# Mutations in a nanobody directed at a flavin reductase-like protein

The target was a bacterial flavin reductase-like domain-containing protein: MKEIQVKDLQLNPMTLISDGWMLITAGNEQNGFNTMTASWGHLGAIWGTNKGLPTATVYIRPQRYTKEFVDREEEFTLSFFSNDYKRQLAYLGTHSGRDEDKVAKMGLTPEFVDNTTYFKEADLVLVCRKIYKAPLVEEGFLDKKLITENYPEKDFHTMYIGEITRVLTR

The starting binder was a nanobody of 118 residues: ELQLVESGGGLVQAGGSLTVSCAASGRTISSFHMGWSRQAPGKERELVAVIFNGGFTLYADTVKGRFTISRDNAKNTLYLQMNSLKPEDTAMYYCAARNDFSPLGDYWGQGTQVTVSG

Folding the sequences together gives this model.
């Protein structure tokens, strides 16, 4: 993979994330890593002095094993794949790394960069520095149907915003 | 509010076949990731099969090639066709639905019992 500048990135975040899915990964070779598939998130810009900082937003439920890794580490990555990897992403989103070495079972190759992990088979990798974290709180839902439809167990996602510091592409 | 009701369980001989169904009401199932899980007495609940809202399917290794998950959006119903049944398949079978990725479903049915004898 090669590094590019974020300003050169050409994509549609809505279909990239919702239809293409992504792996949220945190950890490193020394401390261990874990990953999970997600189909909810945002790419955009917020804060900064002259222009908004390029940022990614991810959402993680409290029971996900990967949350322990994202909470522990200063960085996380987002890895995006061609449609040929849909089975692997489906598996990684429905099985826990608590129970098995699911990355090895799916035949993905971890790559270690800076103090974080991504996957060699990815088409696009966003390396993110975690800069903001907050749980979604019940009071913030102006449309209360979102609570009943998505959180019947009250397991609200924690929102993480990361500054995109590196972009790796094929 | 999505409601899920399983049916079609029963007693079947080893090597036989059975179809279990999950009738959904309150919302359409086409927008969910739908799945079947099972729980044998004294064991933890395990994922059996998933059909994603785009139609992609995933199976547990223990049932792959024998079980088929499908859905009928017009009937708002999820199915699990179980062939070449083994005594190890004996369990309570649960239907589940989720809007996002998780090993745990947001909505669960009450389950239907499948017992494989012989």

Residues are numbered sequentially along each chain, not by an antibody scheme. All structures and binding effects described here were computed, and none was measured experimentally.

The nanobody's second binding loop, CDR2, lay against a target helix bearing Lys86, Arg87, Ala90, Tyr91 and Thr94. CDR3 reached across target Trp21, Thr37 to Trp40, Arg61 and Arg64. Together with CDR1, it also met a helical stretch of the target around Glu149.

## Tyrosine in place of Asp100

Asp100 in CDR3 rested against target Trp40, formed a salt bridge with Arg61 and hydrogen-bonded to His157. Tyrosine in its place probably made no difference to predicted binding, and the starting design was kept.

The ring lay against target Trp40 and Arg61 without the polar bonds. Packing may have compensated, or those bonds may have contributed little.

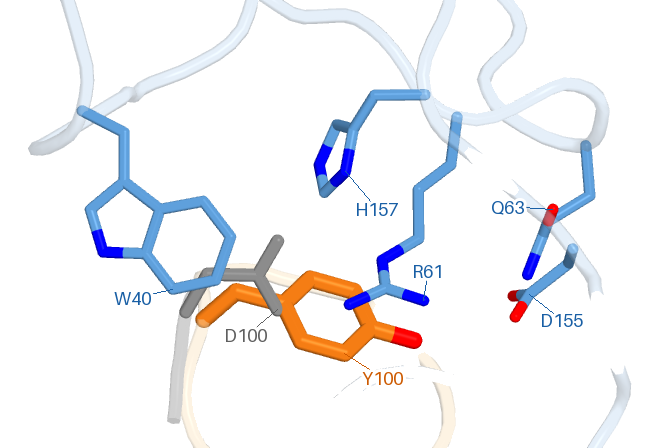
Tyrosine (orange) in place of binder Asp100 (gray), with target residues including Trp40, Arg61 and His157 in blue. The close-ups each come from a single predicted structure, whose polar contacts are dashed; the text goes by what most predictions agree on, which may be fewer bonds.

## Lysine in place of Val50

Val50 in CDR2 only grazed target Thr94. After mutation to lysine, the binder showed a predicted loss in affinity relative to the starting design.

The lysine found no stable partner, and the lost contacts included that of binder Phe52 with target Thr94. A long, charged side chain may have disturbed the neighboring packing.

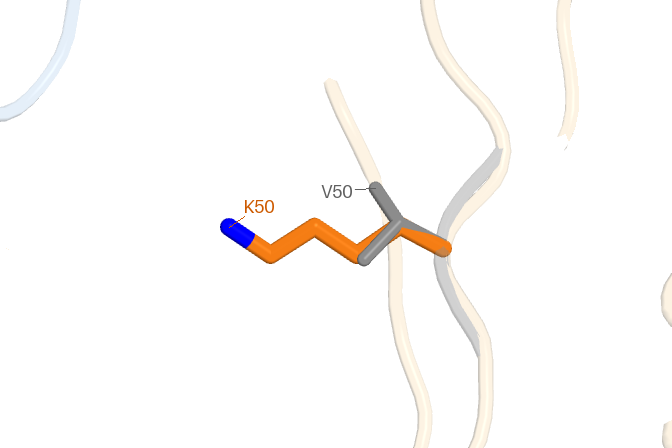
Lysine in place of binder Val50, with the old binder superimposed on the new pose and no target residue near enough to draw.

## Methionine in place of Asp100

This variant again removed the aspartate that met target Trp40, Arg61 and His157. Once methionine was introduced, the modelled interaction weakened.

Methionine touched the same residues without polar bonds. Tyrosine had given up those bonds harmlessly, so their loss alone did not explain the result.

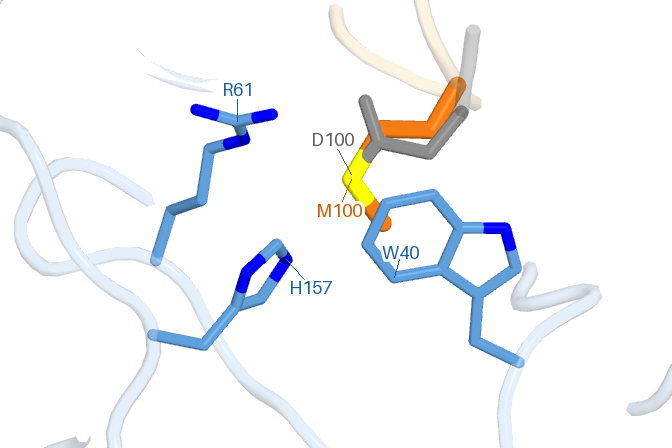
Methionine in place of binder Asp100, beside target Trp40, Arg61 and His157.

## Lysine in place of Leu58 and arginine in place of Tyr107

Leu58 in CDR2 leaned on target Tyr91. Tyr107 in CDR3 lay against target Glu149 and hydrogen-bonded to its backbone and that of Thr148. With both mutations made, the binder was expected to bind far worse.

It could not be placed reliably on the target, leaving the new contacts unknown. Lysine near target Arg87 might have been repelled, but neither mutation was tested alone.

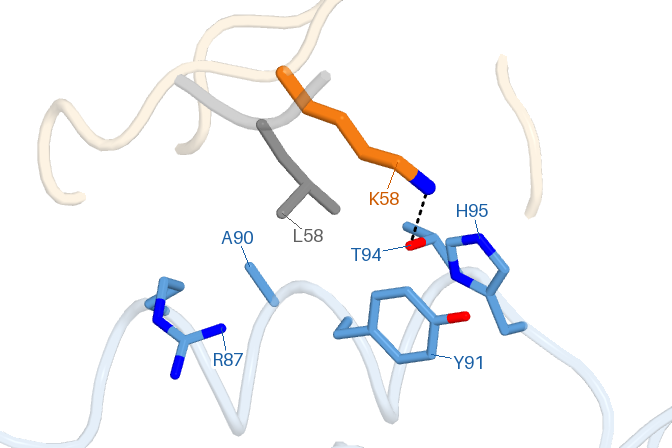
Lysine in place of binder Leu58, with target Arg87, Ala90 and Tyr91.

## Tryptophan in place of Phe56

Phe56 in CDR2 covered target Lys86, Arg87 and Ala90. Tryptophan at this position yielded a looser binder in the predictions.

The larger ring retained only target Lys86, suggesting that it fitted the helix surface less closely.

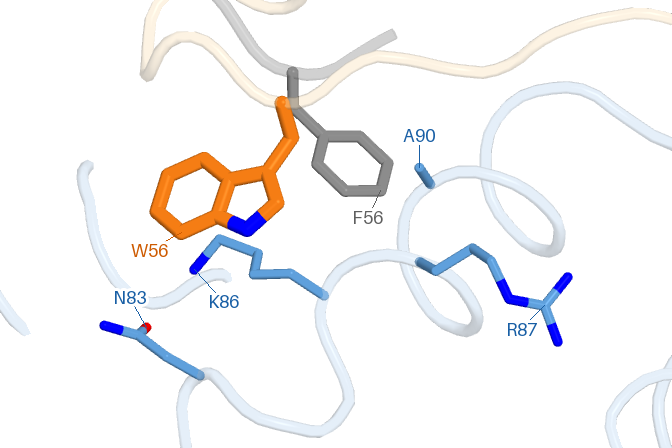
Tryptophan in place of binder Phe56, near target Lys86, Arg87 and Ala90.

## Serine in place of Phe56 and methionine in place of Phe101

While binder Phe56 lay on the helix, Phe101 in CDR3 sat among target Trp21, Thr37, Ala38, Ser39 and Gly93, its backbone hydrogen-bonded to Arg64. For predicted binding, this pair of mutations was highly detrimental.

Serine made no lasting contact, and methionine kept the backbone bond but lost target Ala38 and Ser39. Reduced nonpolar packing at either position could have been responsible.

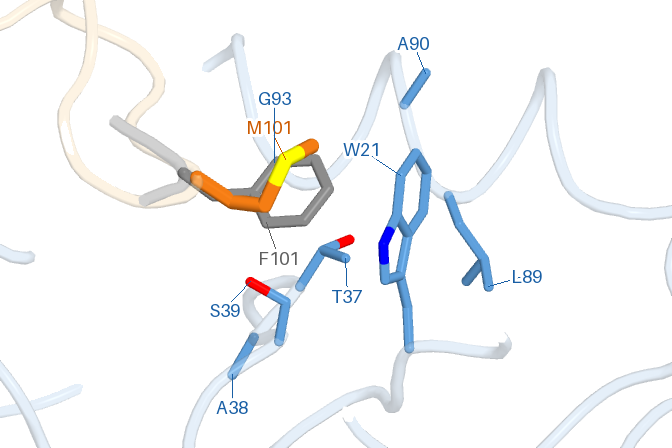
Methionine in place of binder Phe101, among target Trp21, Thr37, Ala38, Ser39 and Gly93.

## Glutamate in place of Asn99

Asn99 in CDR3 touched target Trp40 and hydrogen-bonded to Asn150 and the Glu149 backbone. Glutamate in its place was predicted to impair binding severely.

It traded those contacts for a salt bridge with target Arg61. A carboxylate cannot donate hydrogen bonds and is costly to remove from water, penalties that may have outweighed the new pairing.

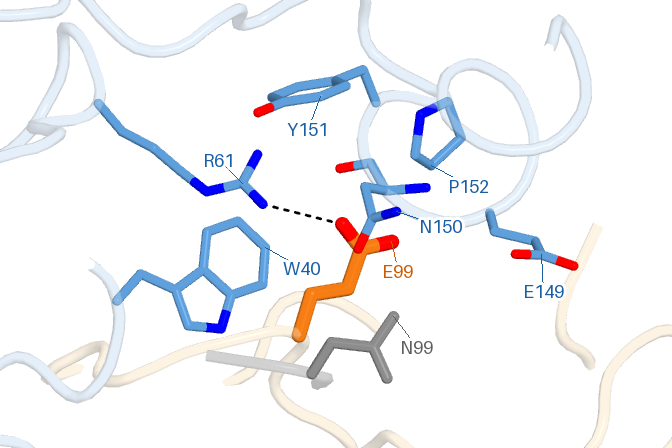
Glutamate in place of binder Asn99, near target Trp40, Arg61, Glu149 and Asn150.

## Tyrosine in place of Leu58

Binder Leu58 reached only target Tyr91. After mutation to tyrosine, the binder showed a computed gain in affinity, and this variant became the best design so far.

The ring spanned target Arg87, Ala90 and Tyr91. Arg87 also gained a hydrogen bond to the backbone of binder Tyr59 and a salt bridge with binder Asp61, while binder Leu47 met target Thr94. Closer seating on the helix apparently outweighed salt bridges lost elsewhere. Tyr58 was carried forward.

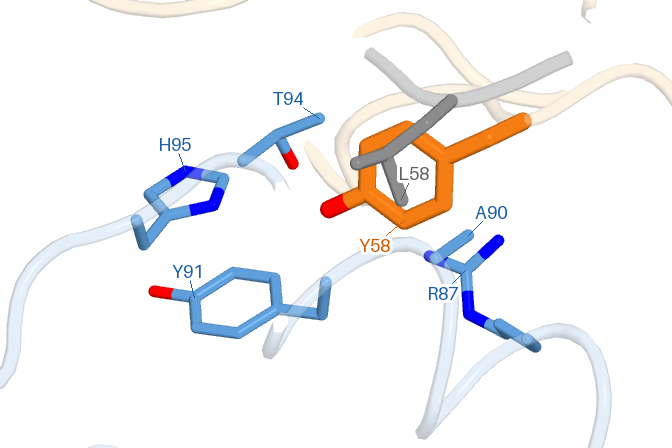
Tyrosine in place of binder Leu58, beside target Arg87, Ala90 and Tyr91.

## Glutamate in place of both Arg27 and Phe56

In the Tyr58 design, Arg27 in CDR1 touched target Glu149 and hydrogen-bonded to its backbone, while binder Phe56 rested on target Lys86 and Arg87. Once both glutamates were introduced, the modelled interaction weakened greatly.

No dependable arrangement of the complex emerged. Repulsion from target Glu149 and loss of the aromatic ring were both plausible causes, and could not be separated.

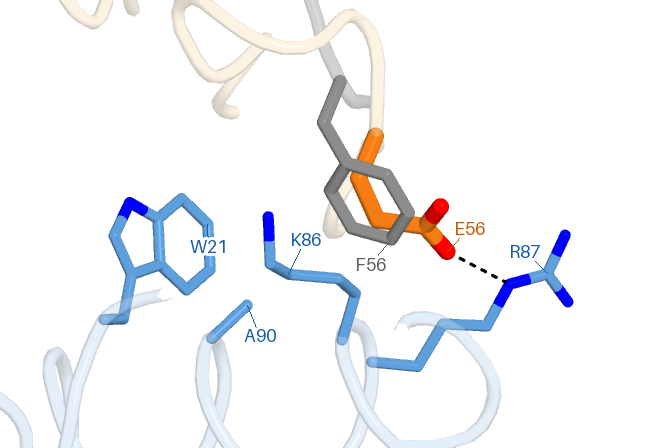
Glutamate in place of binder Phe56, with target Trp21, Lys86, Arg87 and Ala90.

## Leucine in place of Asp100 and methionine in place of Phe101

Binder Asp100 now touched only target Trp40, while binder Phe101 still occupied its pocket beside target Trp21. With these mutations made, the binder was expected to bind worse than the best design so far.

Leucine contacted target Trp40 and His157, and methionine again missed Ala38 and Ser39. A flexible chain may have filled the pocket less well than a flat ring, although leucine could also have contributed.

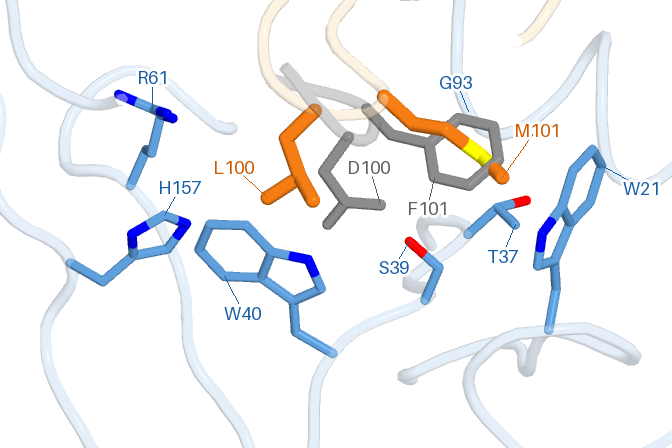
Leucine in place of binder Asp100 and methionine in place of Phe101, near target Trp21, Thr37, Trp40 and His157.

## Tyrosine in place of Arg27 and asparagine in place of Ser102

Binder Arg27 met target Glu149, and Ser102 in CDR3 brushed target Arg64. Together, the mutations yielded a binder predicted to be about equivalent to the best design so far, and neither was kept.

Tyrosine stayed against target Glu149 and hydrogen-bonded to Thr148, while asparagine touched target Arg61 and bonded to Gln63. These hydrogen bonds may merely have replaced similar ones to water.

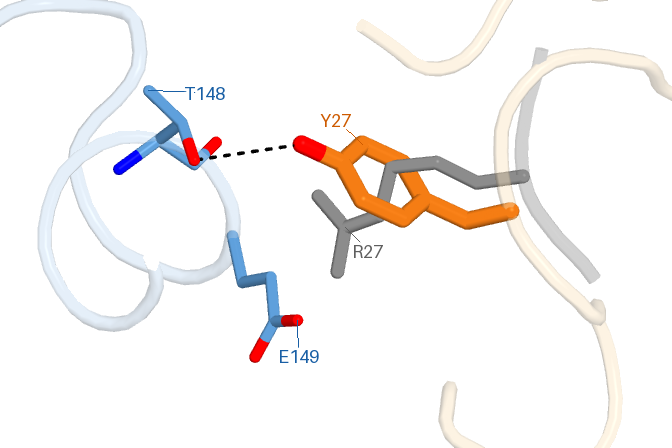
Tyrosine in place of binder Arg27, beside target Thr148 and Glu149.

## Serine in place of Asp100

This mutation shortened and neutralized the binder side chain resting on target Trp40. As far as predicted binding went, it was essentially neutral, and aspartate was retained.

Serine still touched target Trp40, suggesting that this position did not require a negative charge.

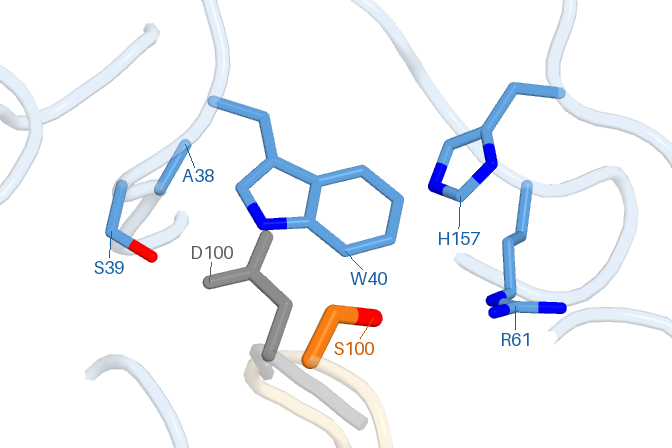
Serine in place of binder Asp100, near target Trp40, Arg61 and His157.

## Tryptophan in place of Tyr58

Binder Tyr58 lay across target Arg87, Ala90 and Tyr91. Tryptophan in its place was predicted to impair binding greatly.

The indole kept target Ala90 and Tyr91 but exchanged Arg87 for His95. Leucine had also lacked the Arg87 contact, so tyrosine's advantage may have come from a shape that reached it.

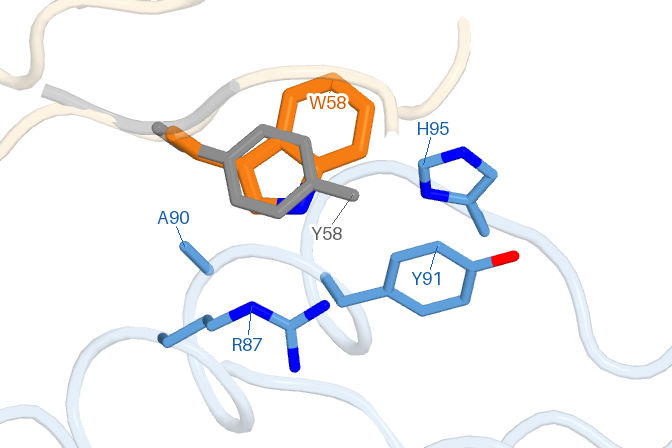
Tryptophan in place of binder Tyr58, with target Arg87, Ala90, Tyr91 and His95.

## Threonine in place of Gly54 and leucine in place of Asn99

Gly54 in CDR2 had no consistent target contact, and binder Asn99 hydrogen-bonded to the backbone of target Glu149. After both mutations, the binder showed a large predicted gain in affinity. This variant became the best design so far, and both were carried forward.

Leucine settled against target Asn150 and Pro152, while threonine lightly touched target Ser18 and Trp21. Binder Phe56 added contacts with target Trp21 and Ala90, and binder Asp100 formed a salt bridge with target Arg64. A preference for nonpolar packing at position 99 would fit the glutamate result, but threonine might also have stiffened CDR2, so the credit belonged to the pair.

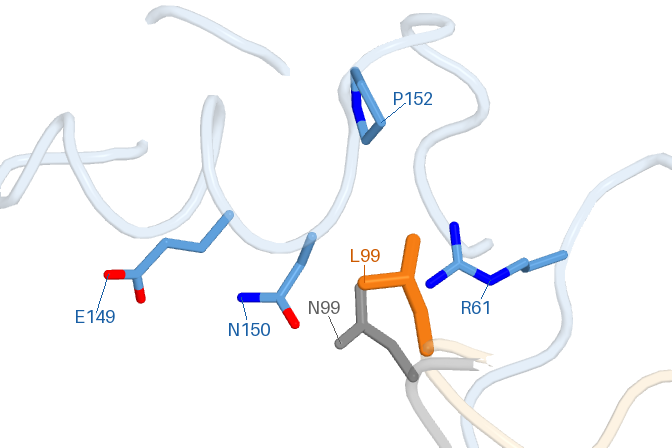
Leucine in place of binder Asn99, near target Glu149, Asn150 and Pro152.

## Tyrosine in place of Pro103

Pro103 in CDR3 nestled against target Arg64, His95 and Ser96. Once tyrosine was introduced, the computed interaction weakened.

The ring kept target His95 and Ser96 but left Arg64 for Thr94, which lost its contact with binder Arg98. Proline's compact, rigid structure had probably helped position the loop.

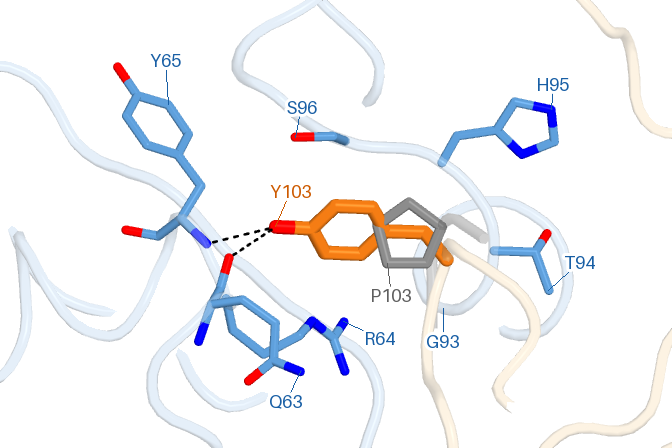
Tyrosine in place of binder Pro103, near target Arg64, Thr94, His95 and Ser96.

## Serine in place of Phe52

Phe52 in CDR2 bridged target Trp21, Ala90 and Thr94. Serine at this position yielded a far looser binder in the predictions.

It reached only target Trp21. Binder Phe56 also lost target Arg87 and Ala90, and binder Tyr59 lost its backbone bond to Arg87, suggesting that the ring had supported the wider fit of CDR2.

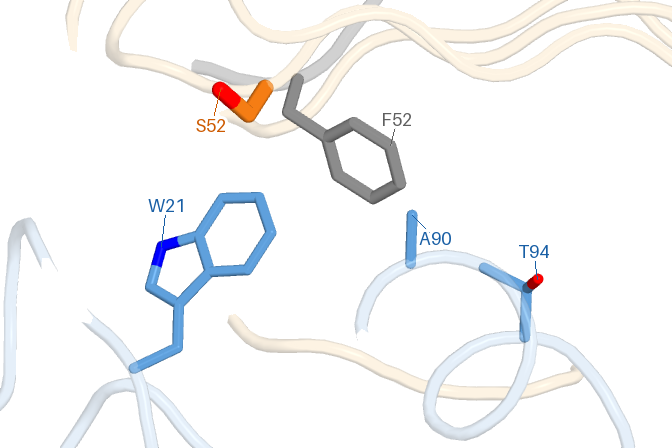
Serine in place of binder Phe52, with target Trp21, Ala90 and Thr94.

## The resulting design and the target's preferences

The best design overall carried threonine in place of Gly54, tyrosine in place of Leu58 and leucine in place of Asn99. It was predicted to bind far better than the starting nanobody, with a confidently modelled interface.

Its sequence was: ELQLVESGGGLVQAGGSLTVSCAASGRTISSFHMGWSRQAPGKERELVAVIFNTGFTYYADTVKGRFTISRDNAKNTLYLQMNSLKPEDTAMYYCAARLDFSPLGDYWGQGTQVTVSG

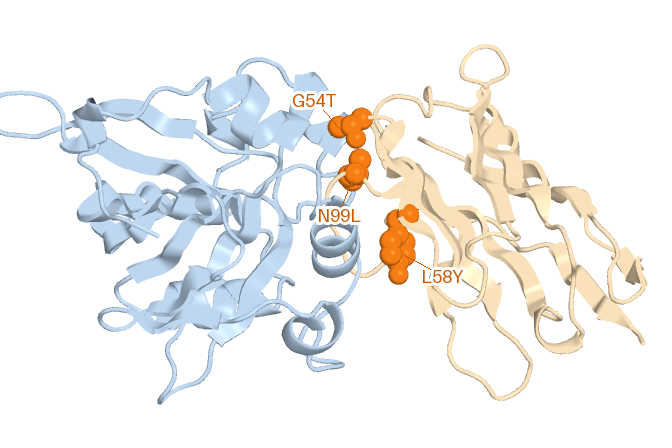
The whole final complex, with the target in pale blue, the binder in pale orange and the mutated side chains as orange spheres.

The predictions favored an aromatic CDR2 face against target Trp21 and the helix from Lys86 to Thr94, with phenylalanine at binder positions 52 and 56 and tyrosine at 58. In CDR3, they favored Pro103 against target Arg64 and His95, and Leu99 against target Asn150 and Pro152, the latter tested only alongside binder Thr54. Binder Phe101 appeared to suit the pocket beside target Trp21, although it too was changed only in pairs. Binder position 100 accepted aspartate, serine or tyrosine, but methionine was disfavored.

The predictions argued against tryptophan at binder positions 56 and 58, serine at 52, tyrosine at 103, lysine at 50 and glutamate at 99. Overall, they favored nonpolar and aromatic side chains of closely fitting shape over extra bulk or added charge.